The target is a HigA2-like helix-turn-helix domain-containing protein from Cyanophyceae.

Target sequence: MNQDINFCPGSGNIFEDLGFENADEMLAKAELTRQINLIIQQRQLTDEEISQLLSIEPSQVIELEKGKLLRFSTDDLIRFLKALGKDVEIVVKNTSSISGKLTVTDTESNVMVS

Starting binder: SNKYVIIKIINIKKKGLVEVIILYEGRTIRVIAKSAASEKFLEATVKLYFKFNTKIRTLVKIIEEN

Computed backbone of the complex, before any changes:
Amino acid sequence: MNQDINFCPGSGNIFEDLGFENADEMLAKAELTRQINLIIQQRQLTDEEISQLLSIEPSQVIELEKGKLLRFSTDDLIRFLKALGKDVEIVVKNTSSISGKLTVTDTESNVMVS
Amino acid sequence: SNKYVIIKIINIKKKGLVEVIILYEGRTIRVIAKSAASEKFLEATVKLYFKFNTKIRTLVKIIEEN
Repeated sequence: MNQDINFCPGSGNIFEDLGFENADEMLAKAELTRQINLIIQQRQLTDEEISQLLSIEPSQVIELEKGKLLRFSTDDLIRFLKALGKDVEIVVKNTSSISGKLTVTDTESNVMVS
Repeated sequence: SNKYVIIKIINIKKKGLVEVIILYEGRTIRVIAKSAASEKFLEATVKLYFKFNTKIRTLVKIIEEN
């Protein structure tokens, strides 16, 4: 079987599959940033409003919107979500592995029903 | 469901080029980054993550061409 023609299934973490360092952290930061950008888009916030709400420079607003994950810490992204009106819950669990994993989940439904 | 596939192809002959092929709902989307800088590749990867959520399944294929 010629391995160069066949594809291998991915791990479920695109950053790990593409060979980035700290893939678990990168995936977590990507999800936090995605949720931040979704709120920004849904509320139609201007760059100036984002700068003021998050207490960041206008250049950092551009970096956040572009998803430059290396420009922000996980703590920054958590703080941004809180400033945008989200509660952030941290749950610590036992691991079945040698080392633990960091995950971020989106618990909010995509449909709001009253 | 598992409709999304990303293929990483590294063209070693043209150092610094990274080609990402996306199979999405039976369509092939081809993205070529002309930079070896990991920051641009990371940025492109994040855009894919934003667009396809966490449902992206990556298939990895490495092609050596001289």

All structures and binding effects described here are inferred by computation, and none has been measured.

Trial 1 makes the edit N11I in the binder's first strand, and predicted affinity increases greatly. The asparagine has no lasting contact with the target, and the isoleucine only grazes target D17. Its neighbors, however, gain contacts: binder K8 and I10 now rest on target F7, and binder I9 on target L18. Isoleucine branches at its β-carbon and favors strand conformations, so it may help by settling this stretch against the target. The variant becomes the working design.

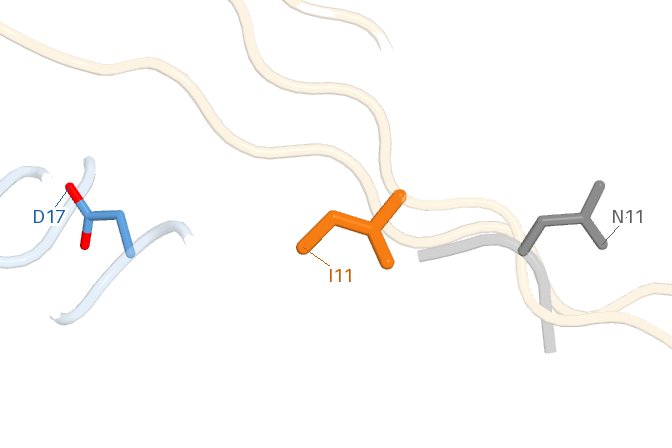
N11I beside target D17, with the old binder overlaid on the new pose; the old side chain is gray, the new one orange and the target's residues blue. Each close-up shows one of several predicted models, with close polar atoms joined by dashes; some don't hold up in repeat predictions, and the text doesn't count them.

In trial 2, K61W in the fourth strand is predicted to diminish binding severely. The lysine lies against target F7, as the hydrocarbon part of its long side chain allows. With tryptophan, the binder cannot be placed reliably on the target, leaving no new contacts to interpret. A large, rigid ring may be hard to accommodate here, even beside an aromatic partner. The working design keeps K61.

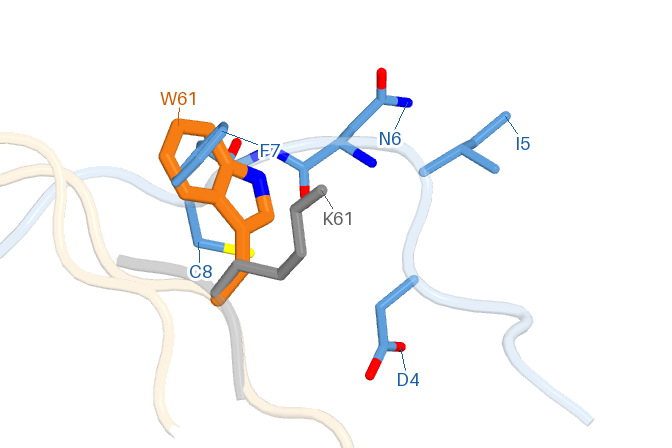
K61W overlaid on the earlier pose, with target residues D4 through C8.

Trial 3 introduces E39Q in the binder's helix and ranks far worse. The glutamate forms a salt bridge with target R71, whereas the glutamine variant has no dependable binding pose. Glutamine has nearly the same size and shape but no charge, which suggests that attraction to this basic part of the target helps position the helix. E39 stays.

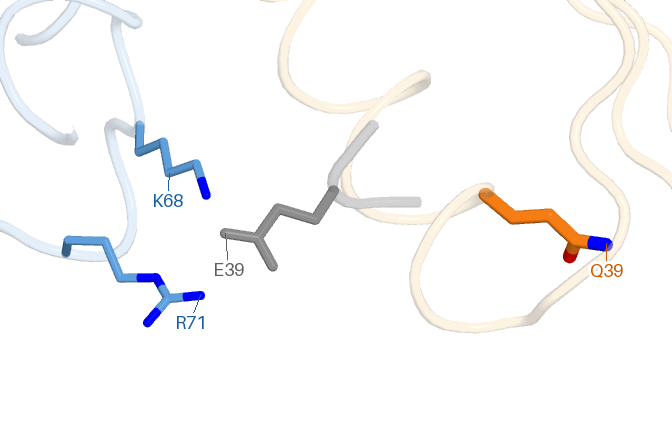
E39Q overlaid on the earlier pose, with target K68 and R71.

With L59E in trial 4, predicted affinity decreases. Both the old and the new side chain at this fourth-strand position touch target F7, so the contact persists while its chemistry changes. A carboxylate is costly to shield from water and is probably a poorer neighbor for a phenyl ring than leucine is. The edit is dropped.

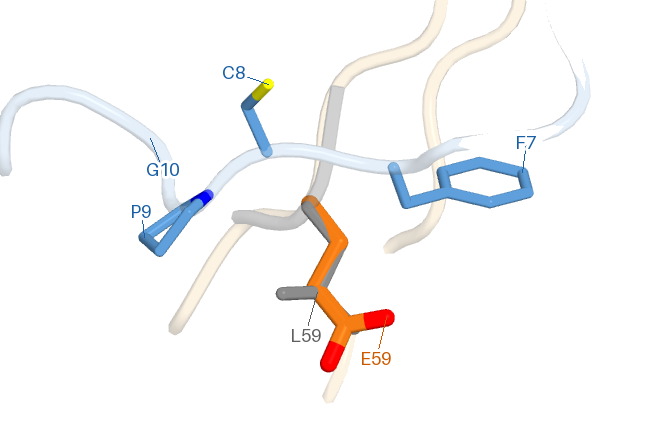
L59E with target F7, C8, P9 and G10.

Trial 5 places T54G in the loop after the binder's helix and is predicted to boost binding substantially. The contacts do not explain the gain: threonine has no consistent target partner, glycine only brushes target R34, and binder N53 loses its packing against that arginine. Glycine can adopt backbone angles that are unfavorable for threonine, so it might ease the turn between the helix and the fourth strand. T54G joins N11I in the working design.

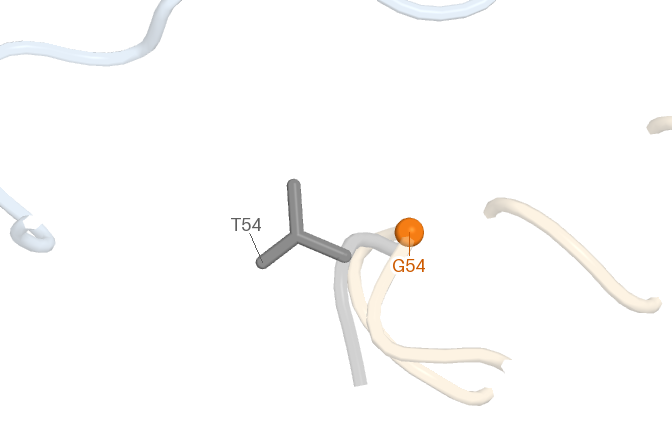
T54G, with the old binder overlaid on the new pose and no target residue near enough to draw.

The edit in trial 6, I7E in the first strand, ranks far worse than the working design. Isoleucine makes only glancing contact with target I14, and glutamate makes no sustained contact at all. Binder I22 also loses its contact with target L18. A charge near these hydrophobic residues may disturb how the binder's strands pack, which would let a residue with little direct contact matter a great deal. I7 is retained.

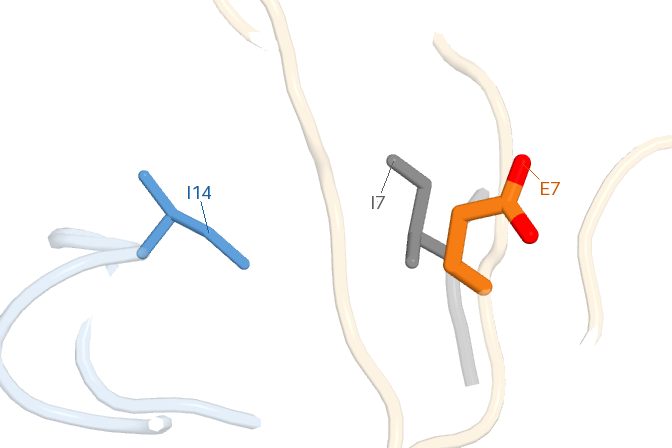
I7E with target I14.

Trial 7 tests F50W in the helix, and predicted affinity is essentially unchanged. Phenylalanine sits against target T33, R34 and G67. Tryptophan keeps these partners, reaches target E65 and K66, and forms hydrogen bonds to target T33 and the backbone of target A30. Elsewhere, binder E43 gains a salt bridge with target K68, and binder K47 meets target K66. Added contacts need not bring a net benefit, perhaps because polar groups must give up water to make them. The working design keeps F50.

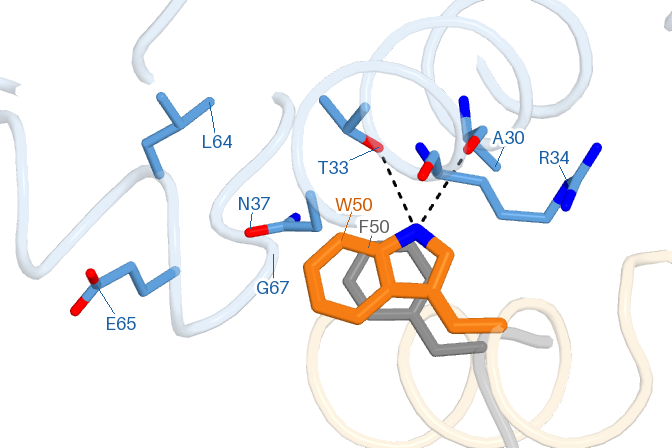
F50W among target A30, T33, R34, N37, L64, E65 and G67.

In trial 8, K61Y causes a large decrease in predicted affinity. In the working design, the lysine runs along target I5, N6 and F7, but the tyrosine variant yields no trustworthy arrangement of the complex. The resemblance to K61W supports the inference that bulky aromatic side chains fit poorly at this point in the strand. The edit is not carried forward.

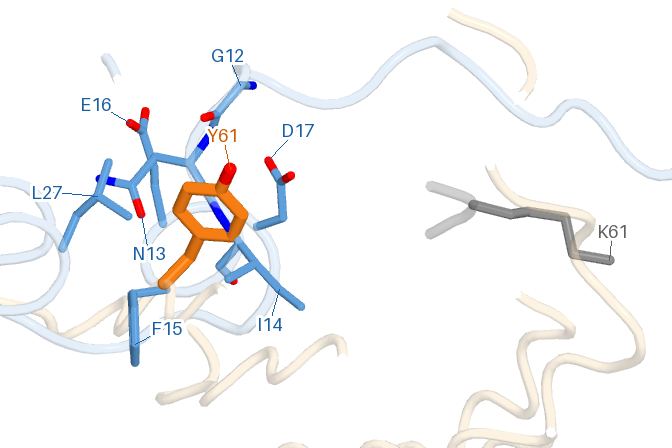
K61Y overlaid on the earlier pose, with target G12 through D17 and L27.

F41L, the helix edit of trial 9, ranks about level with the working design. Phenylalanine covers target L18 and F20, while leucine reaches only F20. Binder I22 also loses touch with target L18, and binder T45 with target F20. This hydrophobic patch apparently tolerates a smaller nonpolar side chain at binder position 41 and does not require a ring there. The working design is unchanged.

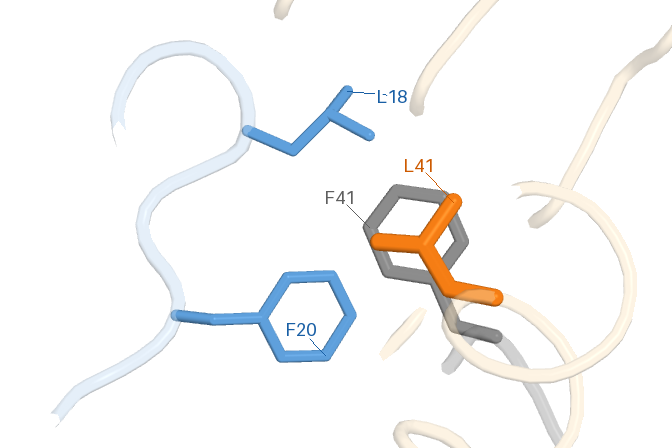
F41L with target L18 and F20.

Trial 10 combines I22F, F41V and V60I, which together are predicted to boost binding. In the second strand, binder position 22 contacts target L18 before and after the edit. In the helix, V41 keeps target L18 but gives up target F20. In the fourth strand, I60 preserves valine's backbone hydrogen bond with target C8 and its contact with target D17. Binder I9 gains target I14, while binder T45 loses target F20. Enlarging one side chain and shrinking another may improve the fit around target L18, but no single edit can be given the credit. All three enter the working design.

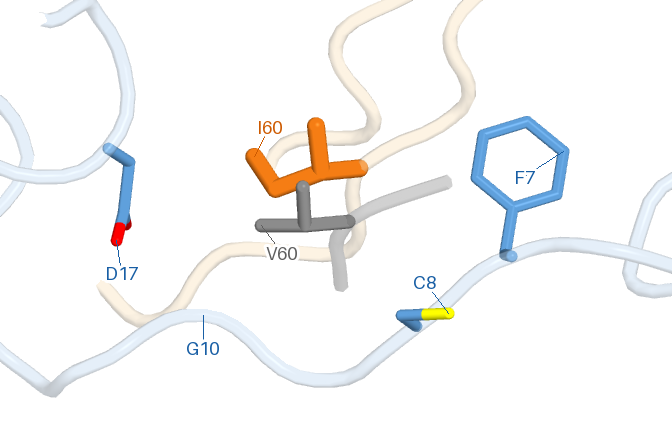
V60I with target F7, C8, G10 and D17.

Predicted affinity holds steady with L59I in trial 11. Isoleucine rests on target F7 just as leucine does. Set beside L59E, this suggests that nonpolar character matters more at this position than where the side chain branches. L59 remains.

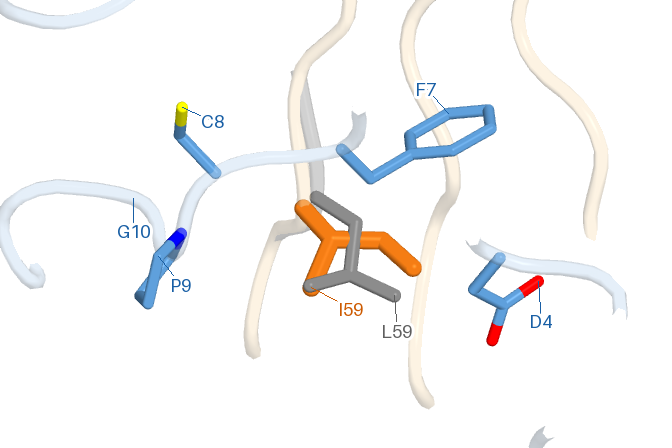
L59I with target D4 and F7 through G10.

Trial 12 makes the edit A37I in the loop before the binder's helix, with no appreciable change in rank. Alanine already touches target F20, and isoleucine extends the contact to target G19. There seems to be room for a larger side chain but little reward for filling it, so the working design keeps A37.

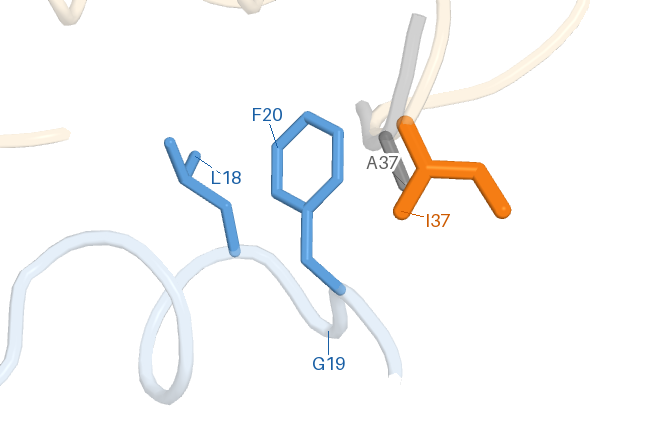
A37I with target L18, G19 and F20.

In trial 13, F50H leaves predicted binding about where it was. Histidine maintains the packing against target T33 and R34 and loses target G67. It adds hydrogen bonds to target T33 and to the backbone of target A30 and R34. These polar interactions may offset the smaller ring's reduced packing without exceeding it. The edit is not adopted.

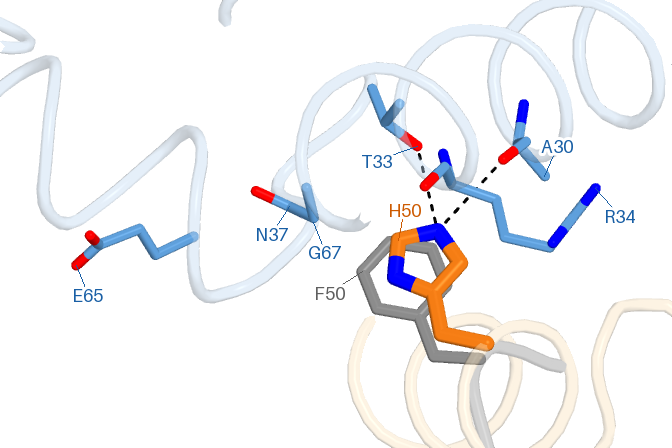
F50H among target A30, T33, R34, N37, E65 and G67.

Trial 14 brings together I11Y, A37F and I60S, and ranks far worse. Y11 loses isoleucine's slight contact with target L18, while F37 adds target G19 to the existing contact with target F20. S60 keeps the backbone hydrogen bond with target C8 but no longer leans on target D17. Binder I10 and L59 both lose target F7. Removing β-branched residues from the first and fourth strands may loosen the surface that holds F7, although the edits' separate effects are unknown. None is kept.

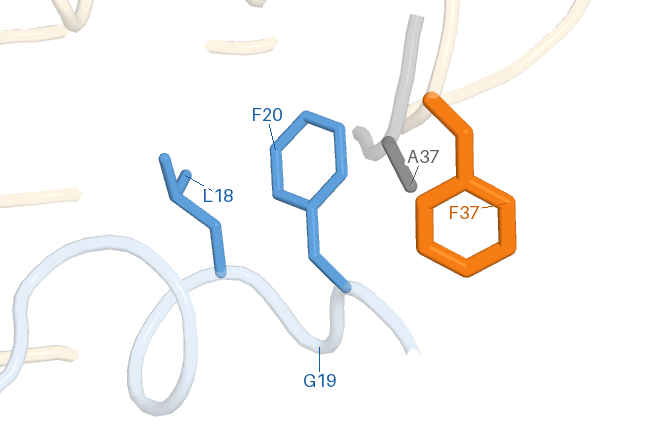
A37F with target L18, G19 and F20.

I56A, in trial 15, is predicted to diminish binding sharply. This fourth-strand isoleucine lies against target I14. Alanine makes no persistent target contact, and the binder takes up a different pose. The larger hydrophobic side chain probably acts as an anchor, fixing the binder's orientation in a way that a methyl group cannot. I56 stays.

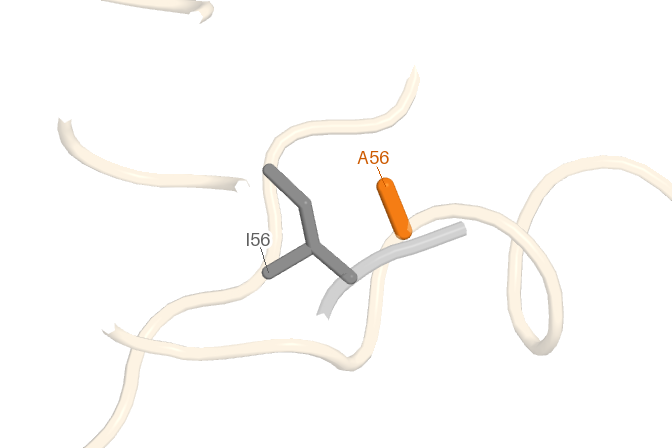
I56A, with the old binder overlaid on the new pose and no target residue within drawing range.

Trial 16 tries F50M and ranks on a par with the working design. Like phenylalanine, methionine contacts target T33 and R34, but it exchanges target G67 for target N37. Tryptophan, histidine and methionine all preserve the T33 and R34 contacts, so covering that part of the target helix may matter more than aromaticity or hydrogen bonding. F50 is again retained.

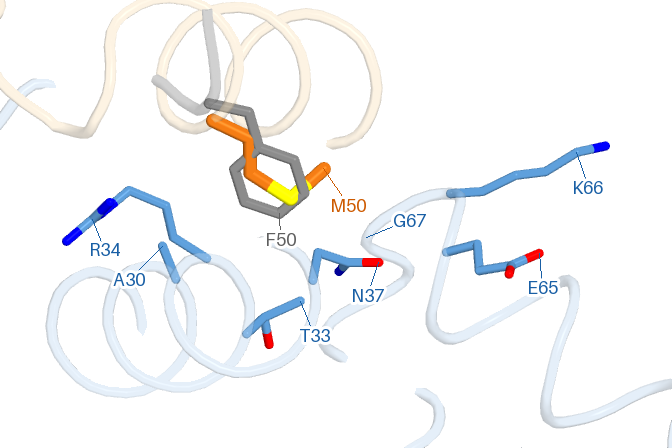
F50M among target A30, T33, R34, N37 and E65 through G67.

With A37M, N53W and I60D in trial 17, predicted affinity decreases steeply. M37 keeps target F20 and adds target G19. In the loop after the helix, W53 skims target R34, as asparagine does, and also target L38. Binder L42 gains target L69. D60 retains the backbone hydrogen bond with target C8 and the contact with target D17, but now places a negative charge next to that aspartate. Repulsion, along with aspartate's low preference for strands, is a plausible cause, though this trial does not isolate it. All three edits are discarded.

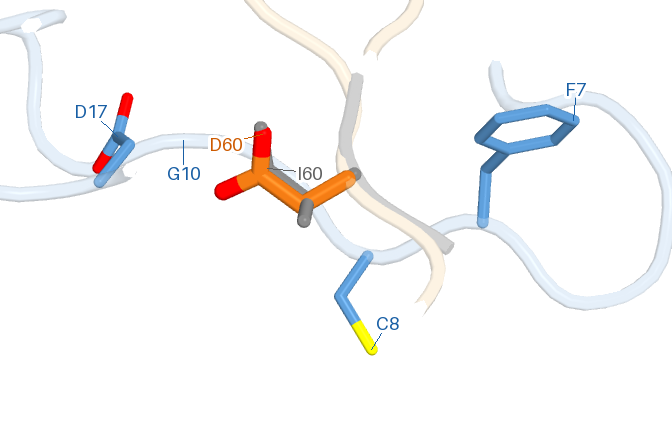
I60D with target F7, C8, G10 and D17.

Trial 18 applies Y49N, L59R and I60V, and the variant ranks far worse. In the binder's helix, Y49 spans target L27, A30, E31 and R34 and forms a hydrogen bond to E31. The shorter asparagine scarcely reaches target A30, E31 and R34. R59 still touches target F7, and V60 keeps isoleucine's contacts with target C8 and D17. The pose shifts, with binder F50 losing target T33 and G67 and binder I56 losing target I14. Since valine occupies position 60 in earlier working designs, the missing tyrosine and the new charge at 59 are the likelier causes, but their shares cannot be separated. The working design stands.

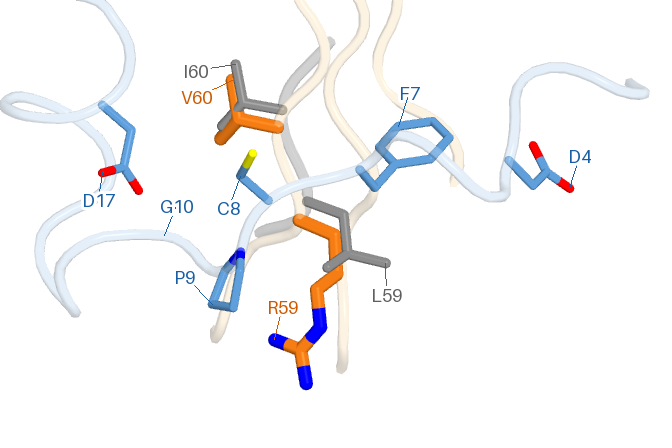
I60V and L59R with target D4, F7 through G10, and D17.

In trial 19, K61D has little effect on predicted affinity. Lysine contacts target F7, while aspartate lies along target I5, N6 and F7 and forms a hydrogen bond to the backbone of N6. Because reversing the charge is tolerated, the losses with tryptophan and tyrosine more likely reflect bulk or shape than the removal of a positive charge. K61 is kept.

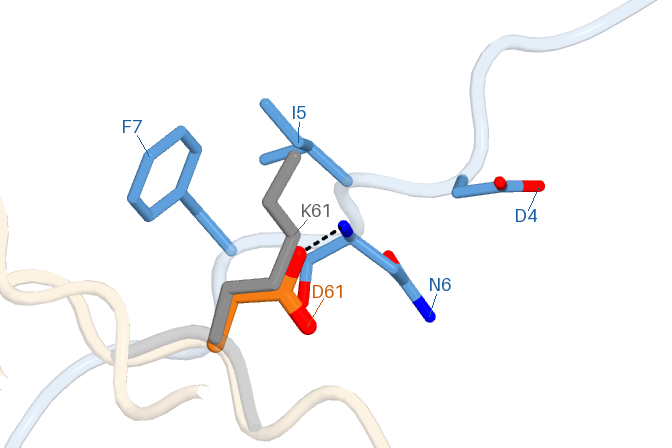
K61D with target D4, I5, N6 and F7.

The best design overall is the one from trial 10, which carries N11I, I22F, F41V, T54G and V60I. It ranks far better than the starting binder, and its interface is predicted with confidence.

Final sequence: SNKYVIIKIIIIKKKGLVEVIFLYEGRTIRVIAKSAASEKVLEATVKLYFKFNGKIRTLIKIIEEN

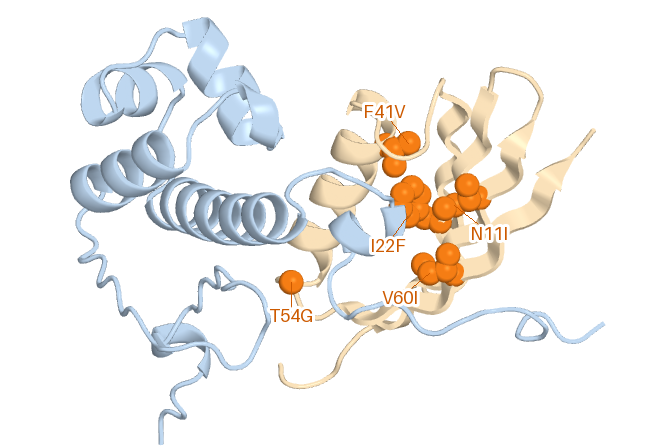
The whole final complex, with the target pale blue, the binder pale orange and the side chains that differ from the start as orange spheres.

Against this target, the predictions favor a binder that covers the hydrophobic surface around target I14, F15, L18 and F20 with nonpolar packing. Binder I9, F22, V41, L42, T45, V46 and I56 supply it, and position 56 appears to need more reach than alanine offers. Farther along the binder's helix, the favored arrangement has tyrosine at 49, hydrogen bonded to target E31, and a sizable side chain at 50 over target T33 and R34. Acidic binder residues E39 and E43 face the basic patch of target K68 and R71, with the direct evidence favoring a negative charge at 39.

Along the fourth strand, the predictions favor backbone pairing of binder T58 and I60 with target G10 and C8, a nonpolar β-branched residue at 60, and leucine or isoleucine at 59 against target F7, which binder K8 and I10 also contact. Isoleucine at binder positions 7 and 11 and glycine at 54 are strongly preferred despite little direct contact, probably because they support the binder's shape.

The changes to avoid in the binder are glutamate at 7 or 59, loss of the charge at 39, truncation at 56 and large aromatics at 61. Serine or aspartate at 60 and asparagine at 49 are also suspect, though they appear only alongside other edits. Extra contacts at 37 or 50 can be accommodated but bring no predicted gain.